# Mutating a minibinder against adenosylcobinamide kinase

This site on adenosylcobinamide kinase from Eubacteriales posed a problem of mixed chemistry. Glycine-rich loops offered backbone groups that suit polar partners, while nearby aromatic and aliphatic side chains offered greasy surface, and a helix added charges of both signs. A binder had to accommodate all of these at close quarters.

Target sequence: MILVTGGAFQGKKEYVIRQFGISTQEMTDGAECSWDELRQCRCLVHFHLFIKRMMEGGEDPSDLCEILMEENPDLIIVTNEVGYGIVPIERFEREYREKCGRICCEIAKEAEEVHRVICGIGQVIKRA

The starting design was a helical minibinder of 76 residues: GLSPEEEVRALAERHYDLMMRSFEYKEDVEDEIDEVMKELFELNENPEKRKALIELIKTEEFQNKYEEVERVINAN

A model of the two together, with the target as the first chain:
């Protein structure tokens, strides 16, 4: 499992294409994908939005790291850094920020590599 | 001509400006953002410019800029 993180529009998709040889057709969008697509895809973009969709639908995302390690352990996960900025006033947005951050930390612990992308620059911050 | 430091700063500042225009001010600049990202990836192929960009993004100034961008995007 590989985690690629960074702010929105920092070039994470292009970085993944160049670094891992992933085509755009191999990228599944967490904002729209089904559970079956998530289990089978090589690369998931917008993982933070998949988490948000689960919570909006009343689902608990807390076990996502365990599920993915079991069902798609070679997945390349691309996600935004959802912990930046002011703390949201709304309860849902606070819970989302907290859960998303916790799940991404769990994934970072299990991932063999963690890459951070800023301004088109990828930095390997963990390598197993 | 511009030094590697001046060139990377100009491009990174343009990226920041376009991101703020897009998400804060709701301007339609998606094509301009795509163009700037292409230029950043091309710039990263030059070792001297890549090093200058890495040093720039580590500064408190640029960390604060990208945190502001993320705050704006997450508020929308």

Each candidate mutated the best binder so far, called the parent sequence. All structures and binding changes here were computed, and none was measured.

1. L53Y was predicted to weaken affinity for the target sharply. L53, in the binder's third helix, had packed against target I121, and with tyrosine there the binder had no reliable modelled position. A larger ring with a polar tip probably fitted poorly in this aliphatic contact.

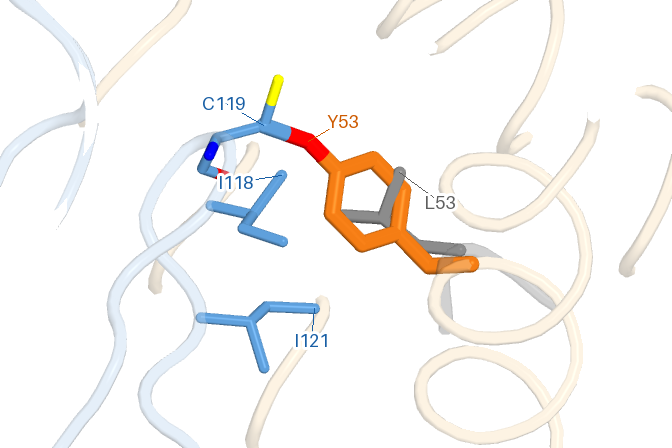
L53Y beside target I118, C119 and I121, with the old side chain in gray, the new one in orange and target residues in blue. Each close-up shows one of several predicted models, with close polar atoms joined by dashes; the text follows the consensus of the predictions, so the two can differ.

2. For the binder carrying V29T and N44I, predicted association was favored over the parent sequence. Position 29, in a loop, made no lasting target contact either way. Position 44, in the second helix, still touched target I121, now with a hydrocarbon side chain, and the backbone of binder F41 gained a hydrogen bond to target R18. The greasier match was a plausible cause, though neither mutation was tested alone. Both were carried forward.

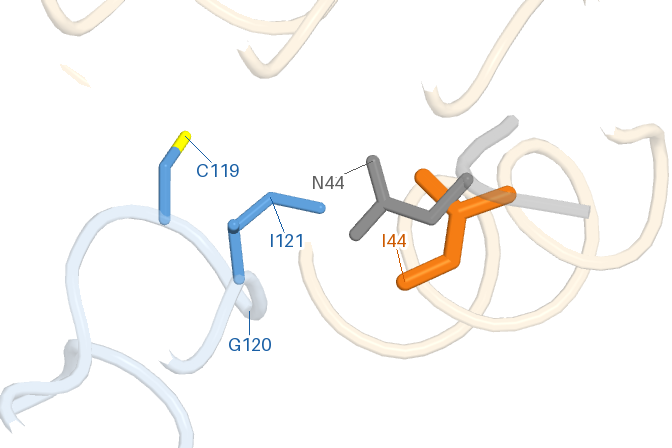
N44I beside target C119, G120 and I121.

3. The candidate with M19Y and R50G was a much weaker predicted hit than its parent. M19 in the first helix had rested on target F9, and R50 in the third on target I121, but the new complex could not be placed with confidence. Tyrosine may have crowded F9, or glycine may have removed packing and loosened its helix.

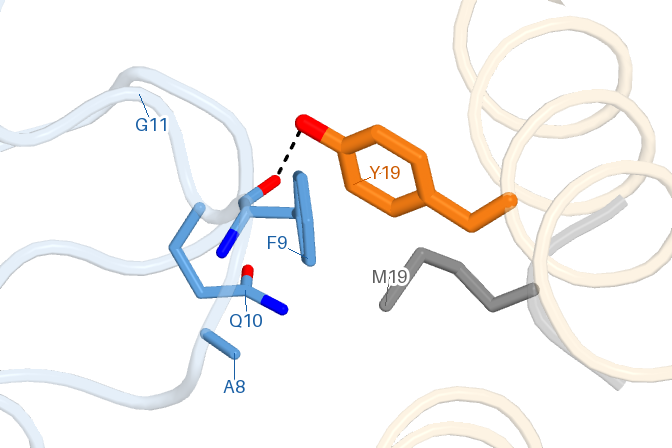
M19Y beside target A8, F9, Q10 and G11.

4. Taking on I54N and N74P produced essentially no change in predicted binding, and the parent stayed. Binder N54 still touched target I121. Proline in the fourth helix gave up N74's hydrogen bond to the backbone of target Y84, and binder R71 left target G85. Those contacts seemed dispensable, unless the mutations offset each other.

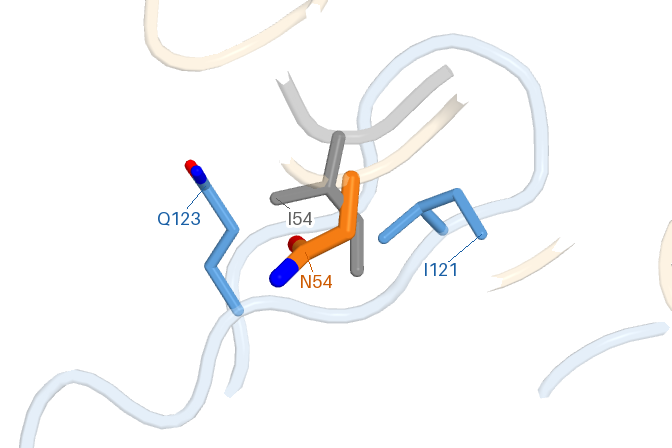
I54N beside target I121 and Q123.

5. Versus the parent sequence, F41Y with I57F was computed to bind far worse. F41, in the second helix, had nestled among target G11, E14, Y15, R18 and G120, while I57, in the third, had met target I118 and I121. No dependable arrangement emerged. Both mutations added bulk, and either could have overfilled its space.

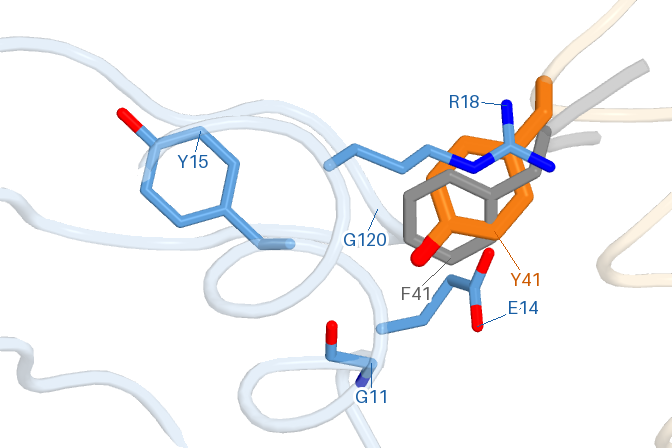
F41Y beside target G11, E14, Y15, R18 and G120.

6. As far as predicted binding went, Y66W was detrimental. Y66, in the fourth helix, had packed against target Q10, I118 and C119. Tryptophan kept the latter two but lost Q10, suggesting that the broader ring could not sit as tyrosine had.

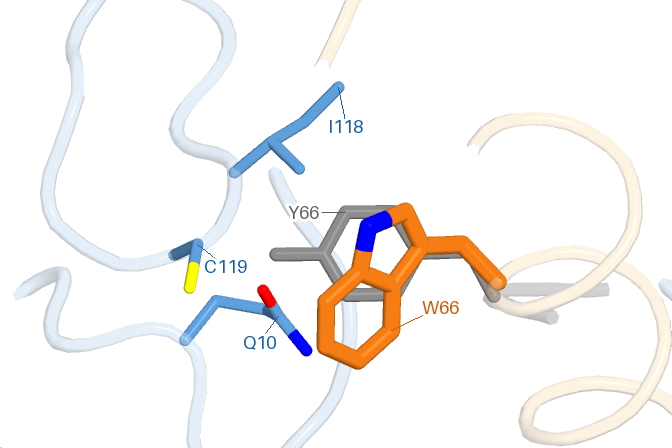
Y66W beside target Q10, I118 and C119.

7. I33M together with Y66W greatly weakened predicted affinity. M33, in the second helix, touched target F9 just as isoleucine had, but W66 now reached only target C119. Binder F41 also lost its packing on target Y15 and its backbone bond to target R18. Since the drop exceeded that of Y66W alone, methionine apparently made matters worse in this combination.

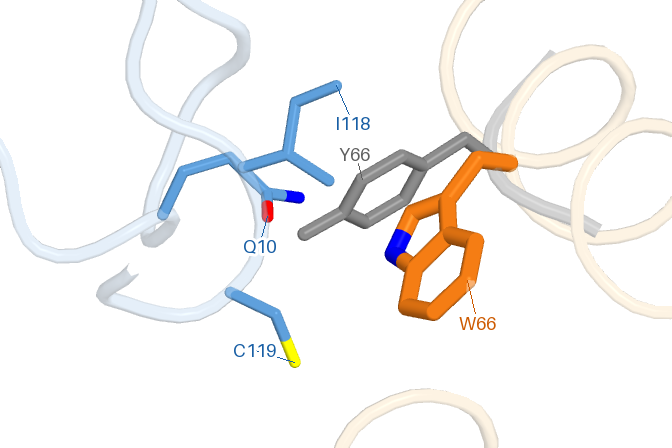
Y66W, in the candidate also carrying I33M, beside target Q10, I118 and C119.

8. With H15S, modelled association was disfavored relative to the parent. H15, in the first helix, had hydrogen-bonded to the backbone of target F9, which serine was presumably too short to reach. Binder F41 lost its backbone bond to target R18, and binder Y66 left target C119. New contacts, including binder F62 with target I118 and binder Y66 with the backbone of target G7, evidently did not compensate.

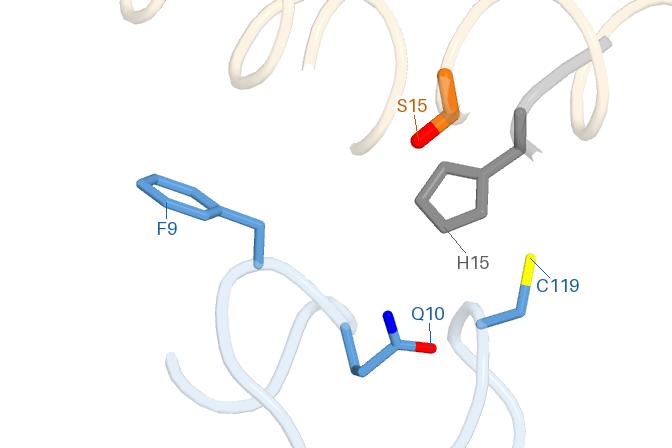
H15S beside target F9, Q10 and C119.

9. The binder with F23Y and L53F came out as a far weaker predicted hit, with no trustworthy placement on the target. F23 in the first helix had packed on target F9, and L53 on target I121. The result echoed L53Y and hinted that position 53 lacked room for a ring, although the new hydroxyl at 23 could also have contributed.

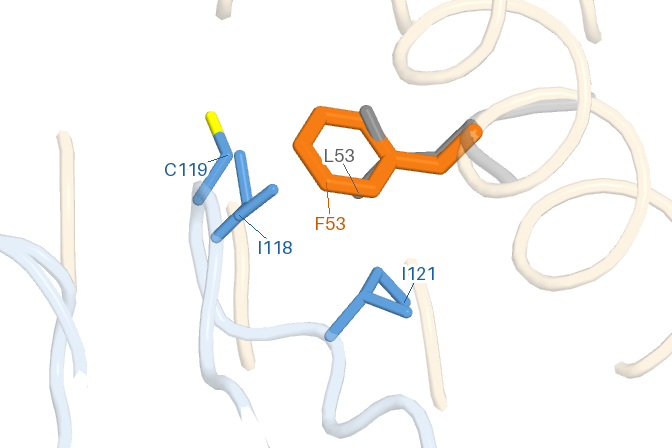
L53F beside target I118, C119 and I121, with the variant laid onto the earlier design's pose.

10. Adopting H15S and F41E brought a predicted loss of binding. Serine again missed the backbone of target F9. Binder E41 formed a salt bridge with target R18, but sat near the like charge of target E14 and gave up the ring's packing on target G11, Y15 and G120. Binder E45 lost its own bridge to R18, so one ion pair merely replaced another. H15S had already hurt alone, leaving glutamate's share uncertain.

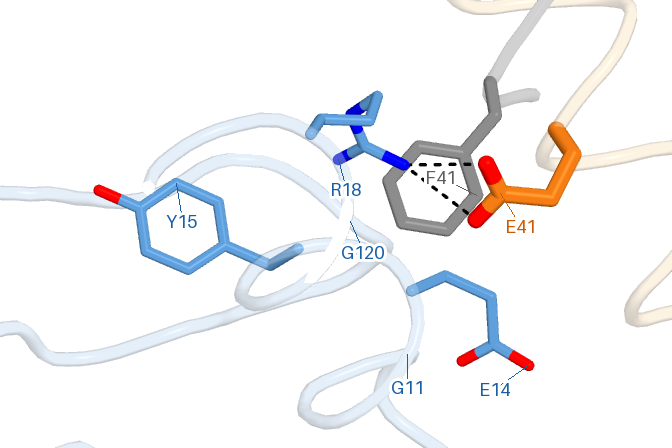
F41E beside target G11, E14, Y15, R18 and G120.

11. Against the parent, F41W with E70W bound far worse in the prediction. Binder W41 kept most of phenylalanine's neighbors but lost target G11 and the backbone bond to target R18. In the fourth helix, W70 packed on target G7, E81 and Y84 but lacked glutamate's hydrogen bond to the backbone of target A8. Extra aromatic surface seemed a poor exchange for those interactions.

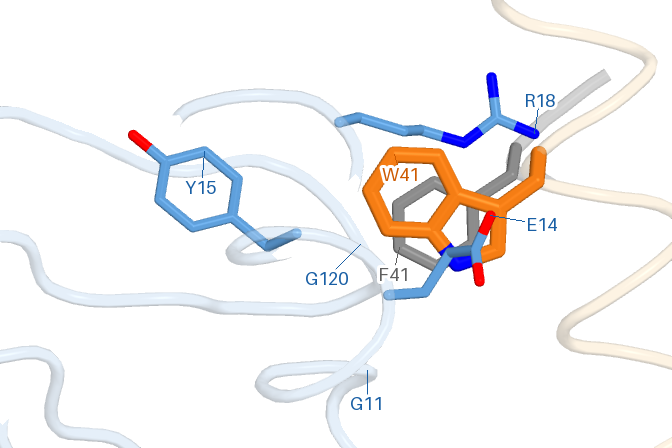
F41W, in the candidate also carrying E70W, beside target G11, E14, Y15, R18 and G120.

12. For predicted binding, R50V was severely detrimental, leaving the binder's position unresolved. R50 had lain against target I121, probably using the hydrocarbon stretch of its long side chain. Valine is greasy but short and less comfortable in a helix, so reach or helix stability may have mattered, as with the earlier glycine.

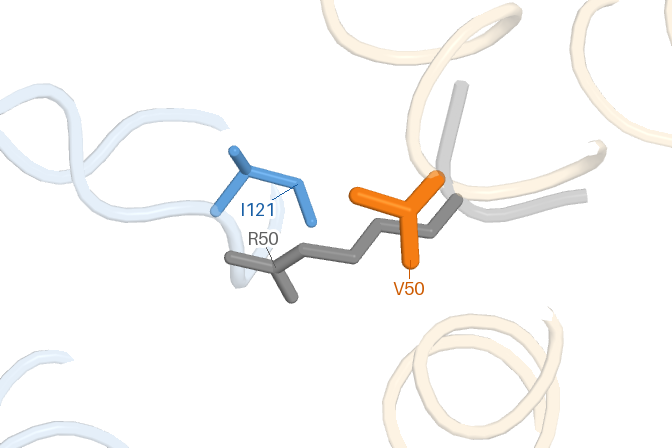
R50V beside target I121.

13. R71H left predicted affinity about where it was, and the parent was retained. R71, in the fourth helix, had touched target G85, whereas histidine made no persistent contact. As in candidate 4, losing this contact appeared to cost little.

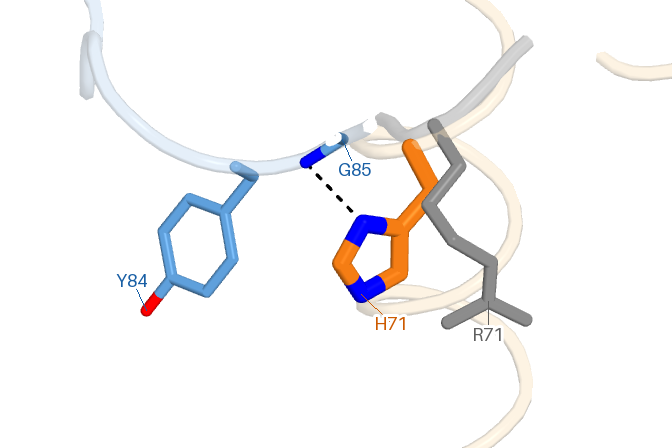
R71H beside target Y84 and G85.

14. For the binder carrying I44K and E48A, computed association was less favorable than the parent's. Position 48, in the third helix, had no stable target contact before or after. K44 still touched target I121 and added packing and a backbone hydrogen bond at target G120. However, binder R50 left I121 and binder F41 lost its bond to target R18, so lysine may have disturbed its neighbors.

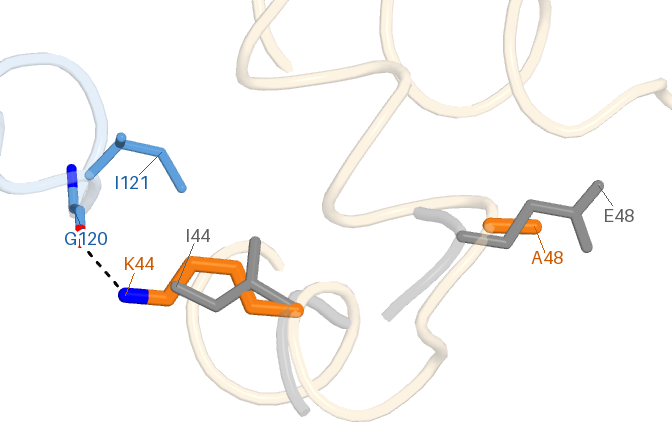
I44K, from the I44K and E48A candidate, beside target G120 and I121.

15. F23W with E70D made a weaker predicted hit than the parent. Binder W23 only grazed target F9. Binder D70 touched target Y84 but lost target G7 and the backbone bond to target A8, plausibly because aspartate is a carbon shorter. The bond from binder F41 to target R18 also disappeared. Either mutation could have been responsible.

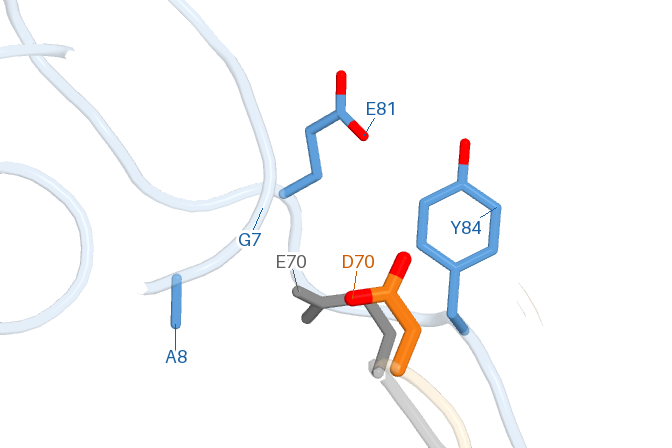
E70D beside target G7, A8, E81 and Y84.

16. Taking on F41E and I44E led to a large predicted loss of binding, and no convincing complex formed in the model. The mutations replaced the binder's hydrophobic contacts around target Y15 and I121 with neighboring negative charges. Burying these, with target E14 nearby, was probably costly.

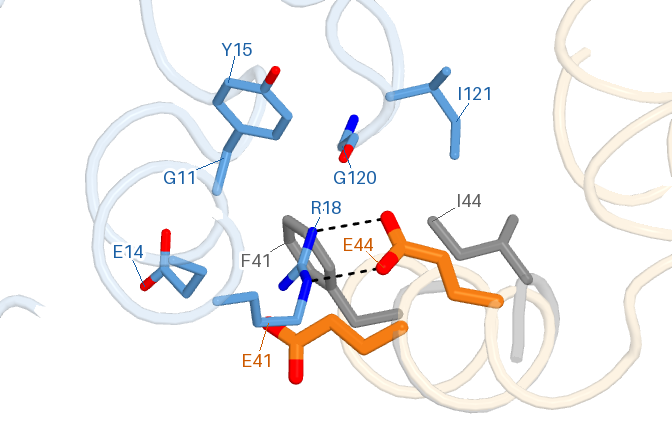
F41E and I44E beside target G11, E14, Y15, R18, G120 and I121.

17. Compared with the parent, F41W alone was expected to bind worse. Tryptophan again packed on target E14, Y15, R18 and G120 while losing target G11 and the backbone bond to R18, suggesting a space better shaped for phenylalanine. The milder drop than in candidate 11 implied that E70W had added a penalty there.

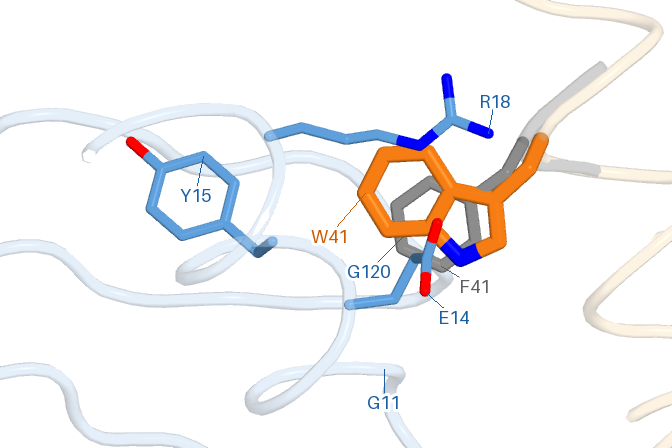
F41W beside target G11, E14, Y15, R18 and G120.

18. In terms of predicted binding, H15K was strongly beneficial, and it was carried forward. Lysine kept the hydrogen bond to the backbone of target F9, packed against F9 and added a hydrogen bond to target Q10. Binder M37 gained target C119. Binder F62 and Y66 shifted contacts much as they had with H15S, so those shifts alone could not explain the gain. The likelier cause was lysine's long chain, which could lie along the loop and deliver a donor where serine could not.

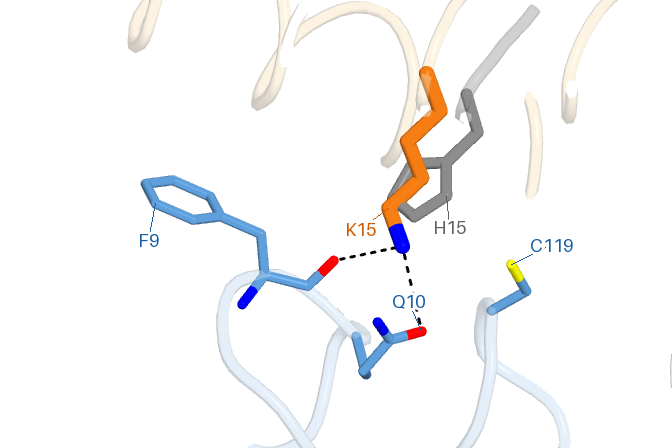
H15K beside target F9, Q10 and C119.

The best design overall carried H15K, V29T and N44I. It had a confidently modelled interface and was predicted to bind far better than the start.

Final sequence: GLSPEEEVRALAERKYDLMMRSFEYKEDTEDEIDEVMKELFELIENPEKRKALIELIKTEEFQNKYEEVERVINAN

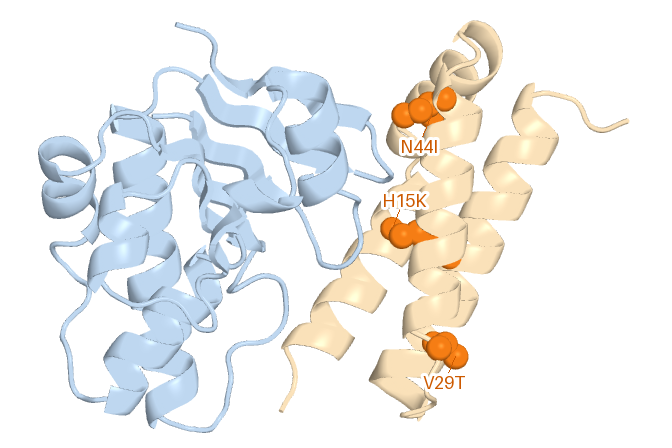
The whole final complex, with the target in pale blue, the binder in pale orange and side chains that differ from the start as orange spheres.

For this target, the predictions favored a long hydrogen-bond donor at binder position 15, with lysine engaging target F9 and Q10 while binder M19, F23, I33 and M37 packed around F9. They favored phenylalanine at 41, against the target's helix and G120, with binder E45 pairing with target R18. Around target I118, C119 and I121, they favored aliphatic side chains at binder positions 44, 53 and 57 and the long arginine at 50, though the evidence at 44 and 57 came only from paired mutations. Binder Y66 and E70 supplied hydrogen bonds to the backbone of target G7 and A8, while positions 54, 71 and 74 looked more tolerant.

The predictions argued against larger rings at binder positions 41, 53 and 66, short side chains at 15 and 50 and, less certainly, charges at 41 and 44 or replacing E70.